Q: What is the starting design, and how does it sit on its target?

A: It is an antibody Fv against a BTB domain-containing protein from Ceratobasidiaceae.

Target: MPETYTIIIRGEKFVLSQAQVEYDSPNYFTACFLGEFTESQSRALELSRDPELFKIVLDYLSGYEVLPLHKSAIPKRMSSQAALRNLLADAEFYQLDELIDQVNSAIEEQTSVKPPYLSPYVLLCMV

Starting Fv: VH: QVQLVQSGAEVKKPGASVKVSCKASGYTFTRYNINWVRQAPGQGLEWMGNIFVVINTPNYNEKFKNRVTMTRDTSTSTVYMELSSLRSEDTAVYYCARRTKKGFDYWGQGTLVTVSS VL: DIVMTQSPDSLAVSLGERATINCKSSQSLLHSLNGRNRLTWYQQKPGQPPKLLIYWASNRASGVPDRFSGSGSGTDFTLTISSLQAEDVAVYYCQNDSSLPGTFGGGTKVEIK

Modelled complex:
Amino acid sequence: MPETYTIIIRGEKFVLSQAQVEYDSPNYFTACFLGEFTESQSRALELSRDPELFKIVLDYLSGYEVLPLHKSAIPKRMSSQAALRNLLADAEFYQLDELIDQVNSAIEEQTSVKPPYLSPYVLLCMV
Amino acid sequence: QVQLVQSGAEVKKPGASVKVSCKASGYTFTRYNINWVRQAPGQGLEWMGNIFVVINTPNYNEKFKNRVTMTRDTSTSTVYMELSSLRSEDTAVYYCARRTKKGFDYWGQGTLVTVSS
Amino acid sequence: DIVMTQSPDSLAVSLGERATINCKSSQSLLHSLNGRNRLTWYQQKPGQPPKLLIYWASNRASGVPDRFSGSGSGTDFTLTISSLQAEDVAVYYCQNDSSLPGTFGGGTKVEIK
């Protein structure tokens, strides 16, 4: 009855509880770890995804709000736009349906057309 | 417009095998697992197993695990359930159903399998 | 395995009156982190496949009339039909919808009295 599961991403080890695995279920983790009545062959999974983005995913699976992304949560090598799109790619890879919805909403807010704040000069140039 | 369409009714003799198909449409086939549930005449629902389509991994109810095989064909968006060594008590309607976060949200029409001597 | 126990096995209710169906699980279906009860109700009319009725114990599926409601938490759950209609004659099943699809209750047949 060990209720913990290990994810190894580029040498970084992350430990998940069964409650975290099932937070947004069914998903890739439930398929890999919880798919049998009797037992799983492995309690560990090796992935080649991004470990900084996985820290955000792990916070989500722990029940924390992760959106909007705080500057300190964004990997230093990514813009906030890139971080959201890469997080979406990882949410889709892990098949986390509710996280996918949340990230899509955050992307839509970033890219939605707002009533233009336009100076008279900018409006003149666009016509 | 999610749809699960099953193969037609079958009549089998004891000791034979049956293979029921379930063709999915209207969604990304690999996203959701497909479950098989049977119902003997006048009886309740009995979960037989599922298949995680994305990783091609079946999970069987212990009652059936020595006699059932669940497979998928991604090129045709179809899952299959094969039950071998049929007995008269295997006479039932066999359903496929898609599982999402809301439970079994779409069901096939059912396939009657009759096992008679 | 989580055992799902429904009561009663059958129920006769006059048109327009309330029908109450109980379901008990052998283990809690409440998820500790998201607070959802993974309990699902299905309706099955004669000759038809089951139809999703209620998910997460209390959420009506699309197209389900307001007279259907689900309640309960943990191990004890209730499906209520506030004013029974002729088309509600069916067998009702609860299901454990935790990490695997789980098990079904034995069903409750609802008839017109």
């Amino acid at each position: 009855m060990p209720e913990t599961y290990t994810i190894i991403i580029r040498g970084e080890k992350f430990v998940l509880s069964q409650a975290q695995v099932e937070y947004d279920s069914p998903n890739y983790f439930t398929a890999c770890f919880l798919g049998e009545f009797t037992e799983s062959q492995s309690r560990a999974l090796e992935l080649s995804r991004d470990p900084e983005l996985f820290k955000i995913v792990l916070d989500y699976l722990s029940g924390y709000e992760v959106l909007p992304l705080h500057k300190s949560a964004i990997p230093k090598r990514m813009s906030s736009q890139a971080a959201l799109r890469n997080l979406l790619a990882d949410a889709e890879f892990y098949q986390l349906d509710e996280l996918i919805d949340q990230v899509n909403s955050a992307i839509e807010e970033q890219t939605s057309v707002k009533p233009p704040y336009l100076s008279p000069y900018v409006l003149l140039c666009m016509v | 417009q999610v749809q699960l369409v099953q193969s037609g009714a079958e009549v089998k003799k004891p000791g034979a095998s049956v293979k029921v198909s379930c063709k999915a449409s209207g969604y990304t086939f690999t996203r959701y697992n497909i479950n098989w549930v049977r119902q003997a005449p006048g009886q309740g629902l009995e979960w037989m197993g599922n298949i995680f389509v994305v990783i091609n991994t079946p999970n069987y109810n212990e009652k059936f695990k020595n006699r059932v095989t669940m497979t998928r064909d991604t090129s045709t968006s179809t899952v299959y359930m094969e039950l071998s060594s049929l007995r008269s008590e295997d006479t039932a309607v066999y359903y496929c159903a898609r599982r999402t976060k809301k439970g079994f949200d779409y069901w096939g029409q059912g396939t009657l399998v009759t096992v008679s001597s | 395995d989580i055992v799902m126990t429904q009561s009663p096995d059958s129920l006769a209710v006059s048109l327009g009156e309330r029908a109450t169906i109980n379901c008990k699980s052998s283990q809690s279906l409440l998820h500790s982190l998201n607070g959802r009860n993974r309990l699902t109700w299905y309706q099955q009319k004669p000759g038809q496949p089951p139809k999703l009725l209620i998910y997460w114990a209390s959420n009506r599926a699309s197209g389900v009339p307001d007279r259907f409601s689900g309640s309960g938490s943990g191990t004890d759950f209730t499906l209520t039909i506030s004013s029974l209609q002729a088309e509600d004659v069916a067998v009702y099943y609860c299901q454990n919808d935790s990490s695997l699809p789980g098990t079904f209750g034995g069903g409750t047949k609802v008839e017109i009295k």

All structures and binding effects here are predictions, not measurements. Numbering is sequential along each chain; H: and L: mark the heavy and light chains, and target residues have no prefix. CDR-L1 covers the stretch from Ala19 to Tyr23, CDR-H2 lies by Ala31 and Gly35, and basic side chains reach the acidic Asp97, Glu98 and Asp101. This design is the baseline until a mutant outperforms it.

Q: What does H:Lys101Asn/L:His31Asn/L:Leu33Phe do? The lysine, in CDR-H3, touches Glu98 and pairs with Asp101. The histidine contacts Ala19, Glu22 and Tyr23, and the leucine nestles among Ala19, Gln20, Tyr23 and Ser62.

A: It is predicted to bind far worse. H:Asn101 hydrogen-bonds to Asp97 and Glu98, and L:Asn31 to the Glu22 backbone, but the salt bridge is gone and L:Phe33 touches only Ala19 and Tyr23. Any of the replacements could be responsible.

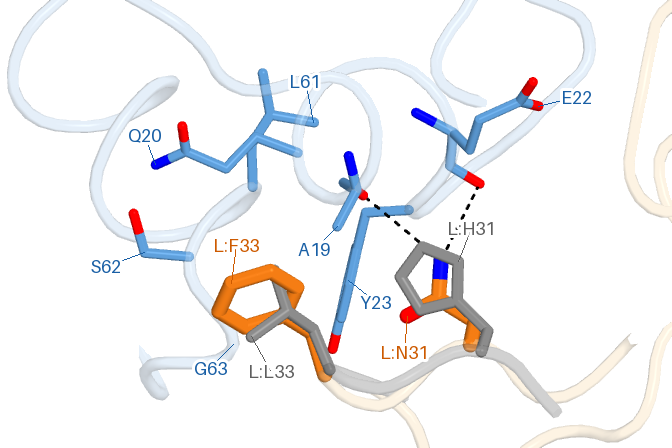
L:Leu33Phe and L:His31Asn near Ala19, Glu22 and Tyr23, with old side chains gray, new ones orange and target residues blue. In every panel, a dashed line is a polar contact in that particular model; the text follows the consensus of the predictions, so the two can differ.

Q: And L:Leu33Phe alone, at that same spot between Ala19 and Tyr23?

A: It is predicted to be very damaging, and no reliable binding arrangement emerges. The rigid ring may fit this surface less well than branched leucine, at least with these neighbours.

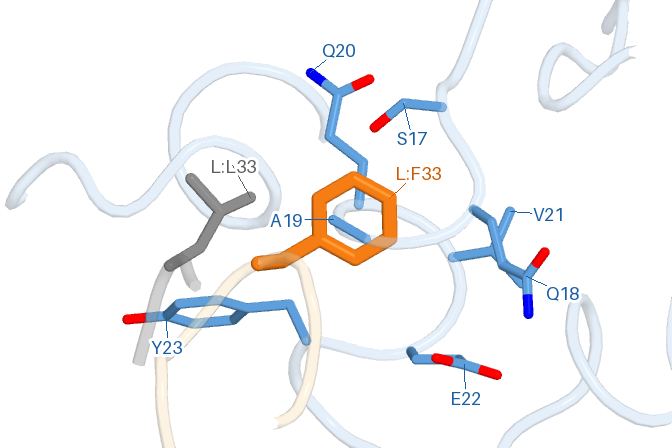
L:Leu33Phe overlaid on the baseline pose, beside Ala19, Gln20 and Tyr23.

Q: What about H:Val54Ile/L:Arg36Leu/L:Ser99Tyr? The valine grazes Gln95, the arginine forms a salt bridge with Glu98, and the serine, in CDR-L3, hydrogen-bonds to Glu22.

A: The modelled interface deteriorates sharply, leaving the Fv's placement uncertain. Leucine cannot pair with a carboxylate, which is a plausible but unisolated cause.

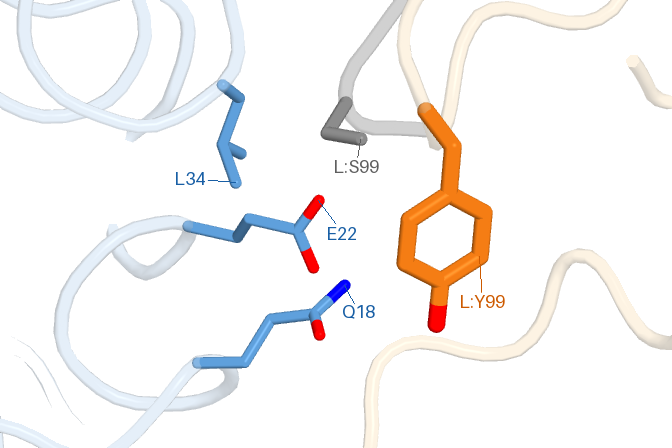
L:Ser99Tyr with Gln18, Glu22 and Leu34.

Q: H:Phe52Leu/L:Arg36Ser/L:Ser99Ile changes the same partners of Glu98 and Glu22, plus a phenylalanine resting on Ala31. How does it fare?

A: This mutant is also predicted to bind far worse, with no dependable pose. Losing the arginine's charge and the serine's hydroxyl may leave both glutamates poorly matched.

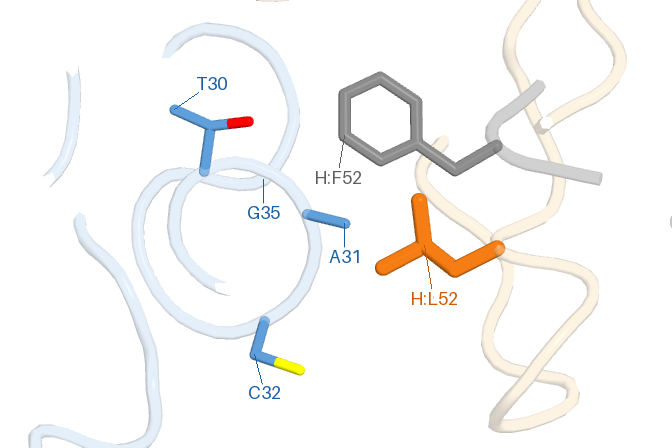
H:Phe52Leu with Thr30, Ala31, Cys32 and Gly35.

Q: What if H:Phe52Ala alone removes the ring from Ala31?

A: That is predicted to be tolerated, with essentially no change. Alanine only brushes Ala31, so the ring apparently contributes little. The baseline stays.

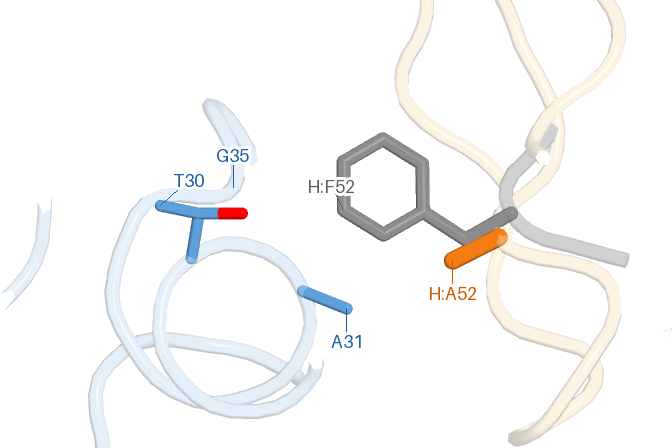
H:Phe52Ala near Thr30, Ala31 and Gly35.

Q: In L:Leu33Tyr/L:Asn34Lys/L:Ser99Gln, the leucine and asparagine both lie against Tyr23, the asparagine bonding to its backbone, while the serine bonds to Glu22. What happens?

A: The modelled interface deteriorates badly, and no trustworthy arrangement remains. Larger side chains arriving together might crowd this stretch, but there are no reliable contacts to confirm it.

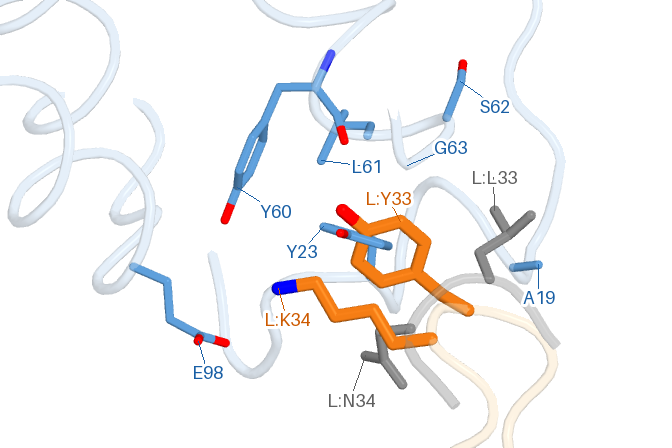
L:Leu33Tyr and L:Asn34Lys overlaid on the baseline pose, near Ala19, Tyr23 and Ser62.

Q: What comes of H:Thr57Asn/H:Lys101Asn/L:Ser99Gly? The threonine, in CDR-H2, has no lasting contact, the lysine pairs with Asp101, and the serine bonds to Glu22.

A: It is predicted to bind better and becomes the baseline. H:Asn57 hydrogen-bonds to the Ala31 backbone, L:Gly99 holds Glu22 through its own backbone, and H:Asn101 sits loosely near Asp24 and Glu98. L:Leu100 gains Leu34, while H:Asn59 leaves Gly35. The longer reach of asparagine at H:57 may help, though the credit is shared. The Asp101 salt bridge appears dispensable.

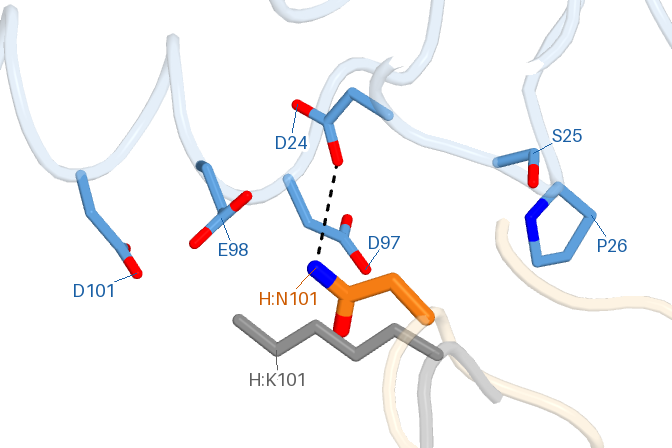
H:Lys101Asn among Asp24, Pro26, Asp97, Glu98 and Asp101.

Q: How about L:Leu33Tyr/L:Gly99Tyr/L:Leu100Thr? These positions touch the patch around Tyr23, Glu22 and Leu34, respectively.

A: It is predicted to be tolerated, about level with the baseline, and is not kept. L:Tyr33 retains the leucine's partners, L:Tyr99 lies against Glu22, Thr30 and Leu34, and L:Thr100 loses steady contact. CDR-H2 adds backbone bonds to Glu36 and Phe37, so gains may offset losses. Both tyrosines appeared in much poorer mutants, which suggests that room for a ring depends on context.

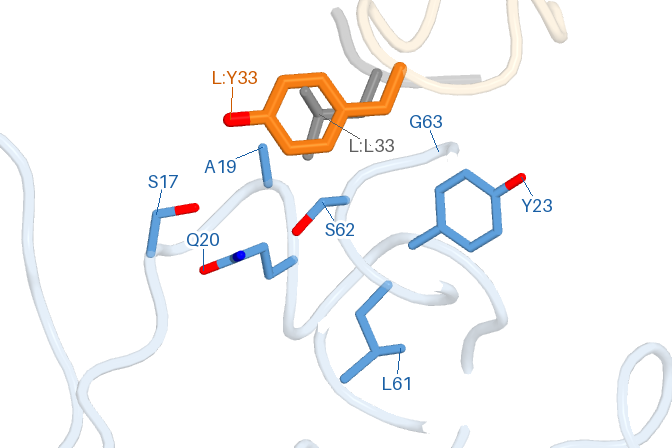
L:Leu33Tyr with Ala19, Gln20, Tyr23 and Ser62.

Q: And H:Phe52Ala/H:Asn59Ser/L:His31Asn? Here the phenylalanine touches Thr30 and Ala31, the asparagine bonds to the Glu36 backbone, and the histidine bonds to the Ala19 backbone while touching Glu22 and Tyr23.

A: The modelled interface improves, and all these replacements carry forward. H:Ala52 contacts Ala31, H:Ser59 bonds to the Leu34 backbone, and L:Asn31 keeps the Ala19 bond. H:Pro58 and the framework residue H:Tyr60 now engage Glu36. Smaller side chains may let CDR-H2 settle against this target loop, although H:Phe52Ala alone was neutral earlier.

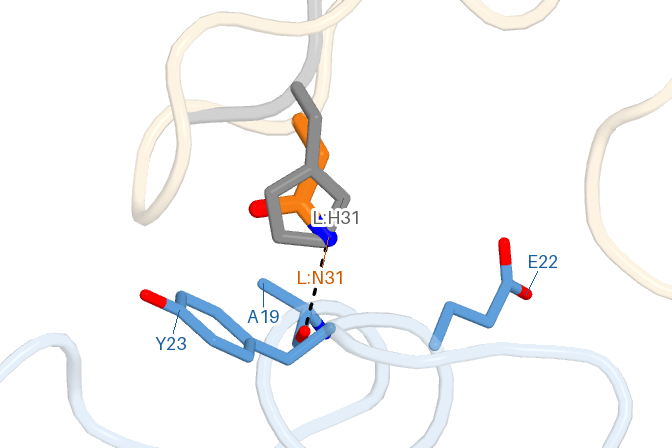
L:His31Asn beside Ala19, Glu22 and Tyr23.

Q: What follows from H:Arg31Glu/L:Arg36Met/L:Gly99Ser? The arginines pair with Asp97 and Glu98, respectively, and the glycine's backbone bonds to Glu22.

A: The combination is predicted to be severely damaging. H:Glu31 merely skims Gln95, L:Met36 and L:Ser99 make no steady contact, and L:Asn31 loses its packing against Ala19. Stripping both positive charges from an acidic patch, and adding a negative one, is the likely problem.

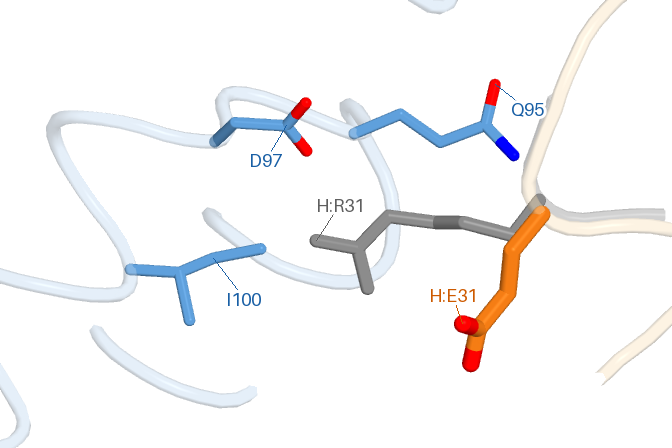
H:Arg31Glu near Gln95, Asp97 and Ile100.

Q: What does L:Pro101Ser do, at a CDR-L3 position with no steady target contact?

A: It is predicted to be advantageous and joins the baseline. The serine makes no steady contact either, but neighbouring L:Leu100 gains Pro26 and Thr30, and H:Asn101 hydrogen-bonds to Asp24. Removing proline's backbone constraint probably lets the loop fit more closely.

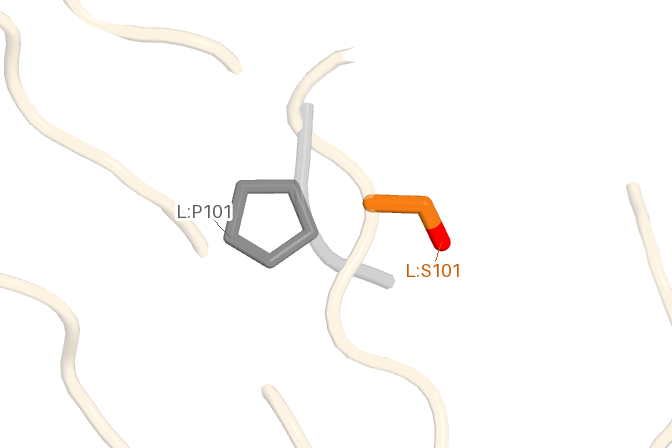
L:Pro101Ser, with no target residue close enough to be drawn.

Q: What about H:Pro58Thr/L:Leu33Gly/L:Leu100Thr? The proline shares a backbone bond with Glu36, L:Leu33 covers the Tyr23 patch, and L:Leu100 touches Pro26, Thr30 and Leu34.

A: This mutant is predicted to bind worse. H:Thr58 preserves the backbone bond, but L:Gly33 hardly reaches Tyr23 and L:Thr100 keeps only Leu34. The Asp24 bond goes, as does a salt bridge between H:Lys65 and Glu36. New contacts with Tyr28, Asp97 and Glu22 seemingly cannot make up for these losses and the reduced nonpolar packing.

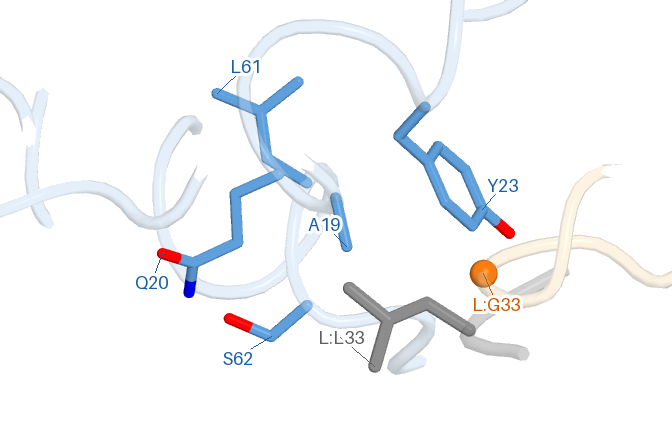
L:Leu33Gly with Ala19, Gln20, Tyr23 and Ser62.

Q: In H:Arg31Gly/H:Tyr32Glu/H:Arg99Ser, H:Arg31 pairs with Asp97, the tyrosine grazes that same aspartate, and H:Arg99 leans on Pro26. What is the result?

A: The modelled interface deteriorates. H:Gly31 loses the salt bridge, H:Glu32 puts a negative charge near Asp97, and H:Ser99 scarcely meets Pro26. H:Asn33 gains Pro26 and L:Arg38 gains Ser25, but other light-chain contacts with Glu22, Pro26 and Glu98 disappear. Charge repulsion probably contributes.

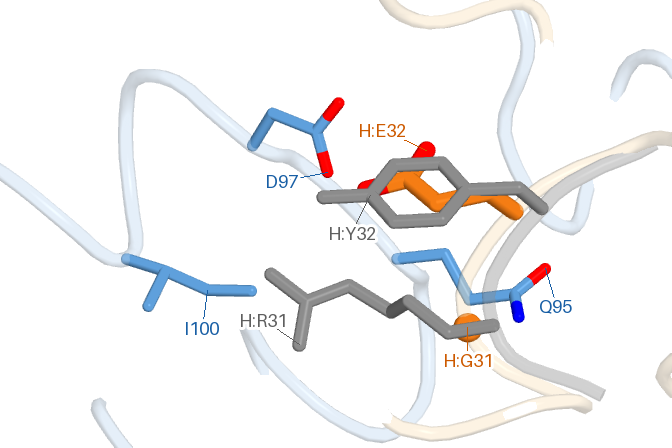
H:Arg31Gly and H:Tyr32Glu near Gln95, Asp97 and Ile100.

Q: And H:Tyr32Asp/H:Arg99Pro/L:Trp56Phe? The tyrosine and arginine again adjoin Asp97 and Pro26, while the tryptophan, in CDR-L2, rests against Glu98.

A: It is predicted to bind much worse. H:Asp32 has no steady partner, and H:Pro99 and L:Phe56 only brush Pro26 and Glu98. The Asp24 bond and L:Leu100's contact with Pro26 vanish, despite gains at Gln95 and Glu36. Proline may distort CDR-H3, but the added acid or smaller ring could also matter.

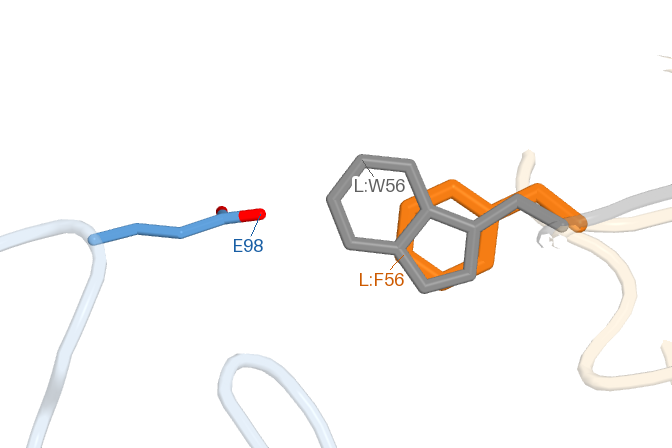
L:Trp56Phe beside Glu98.

Q: Which design is best overall?

A: The baseline reached with L:Pro101Ser, which carries H:Phe52Ala/H:Thr57Asn/H:Asn59Ser/H:Lys101Asn/L:His31Asn/L:Ser99Gly/L:Pro101Ser. It is predicted to bind far better than the start, with a confidently modelled interface.

Final Fv: VH: QVQLVQSGAEVKKPGASVKVSCKASGYTFTRYNINWVRQAPGQGLEWMGNIAVVINNPSYNEKFKNRVTMTRDTSTSTVYMELSSLRSEDTAVYYCARRTNKGFDYWGQGTLVTVSS VL: DIVMTQSPDSLAVSLGERATINCKSSQSLLNSLNGRNRLTWYQQKPGQPPKLLIYWASNRASGVPDRFSGSGSGTDFTLTISSLQAEDVAVYYCQNDSGLSGTFGGGTKVEIK

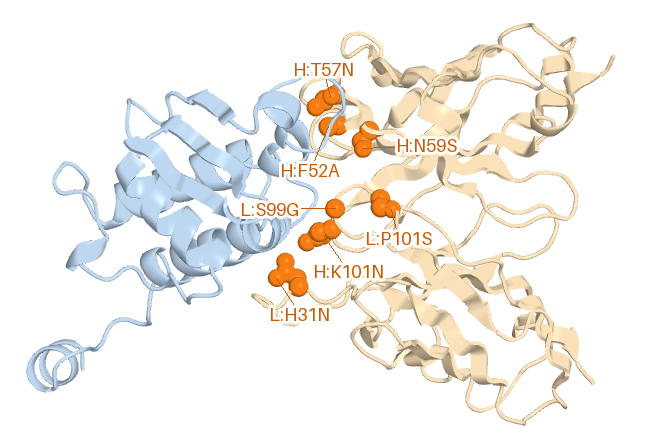
The whole final complex, with the target pale blue, the binder pale orange and side chains that differ from the start as orange spheres.

Q: What does this target want from a binder?

A: The predictions favor positive charge facing Asp97 and Glu98, supplied by H:Arg31 and L:Arg36, with L:Trp56 alongside. They favor leucine at L:33 against Ala19 and Tyr23, and at L:100 against Pro26, Thr30 and Leu34, with H:Arg99 also covering Pro26.

Exposed target backbone suits compact polar side chains: L:Asn31 and L:Asn34 at Ala19 and Tyr23, and H:Asn57 and H:Ser59 from Ala31 to Phe37. Alanine suffices at H:52, H:Asn101 serves Asp24, and CDR-L3 does well with glycine at L:99 and serine rather than proline at L:101.

They disfavor phenylalanine or glycine at L:33, acids at H:31 or H:32, and losing L:Arg36 or H:Arg99. Of these cautions, only the phenylalanine rests on a single replacement; the rest are inferred from combinations.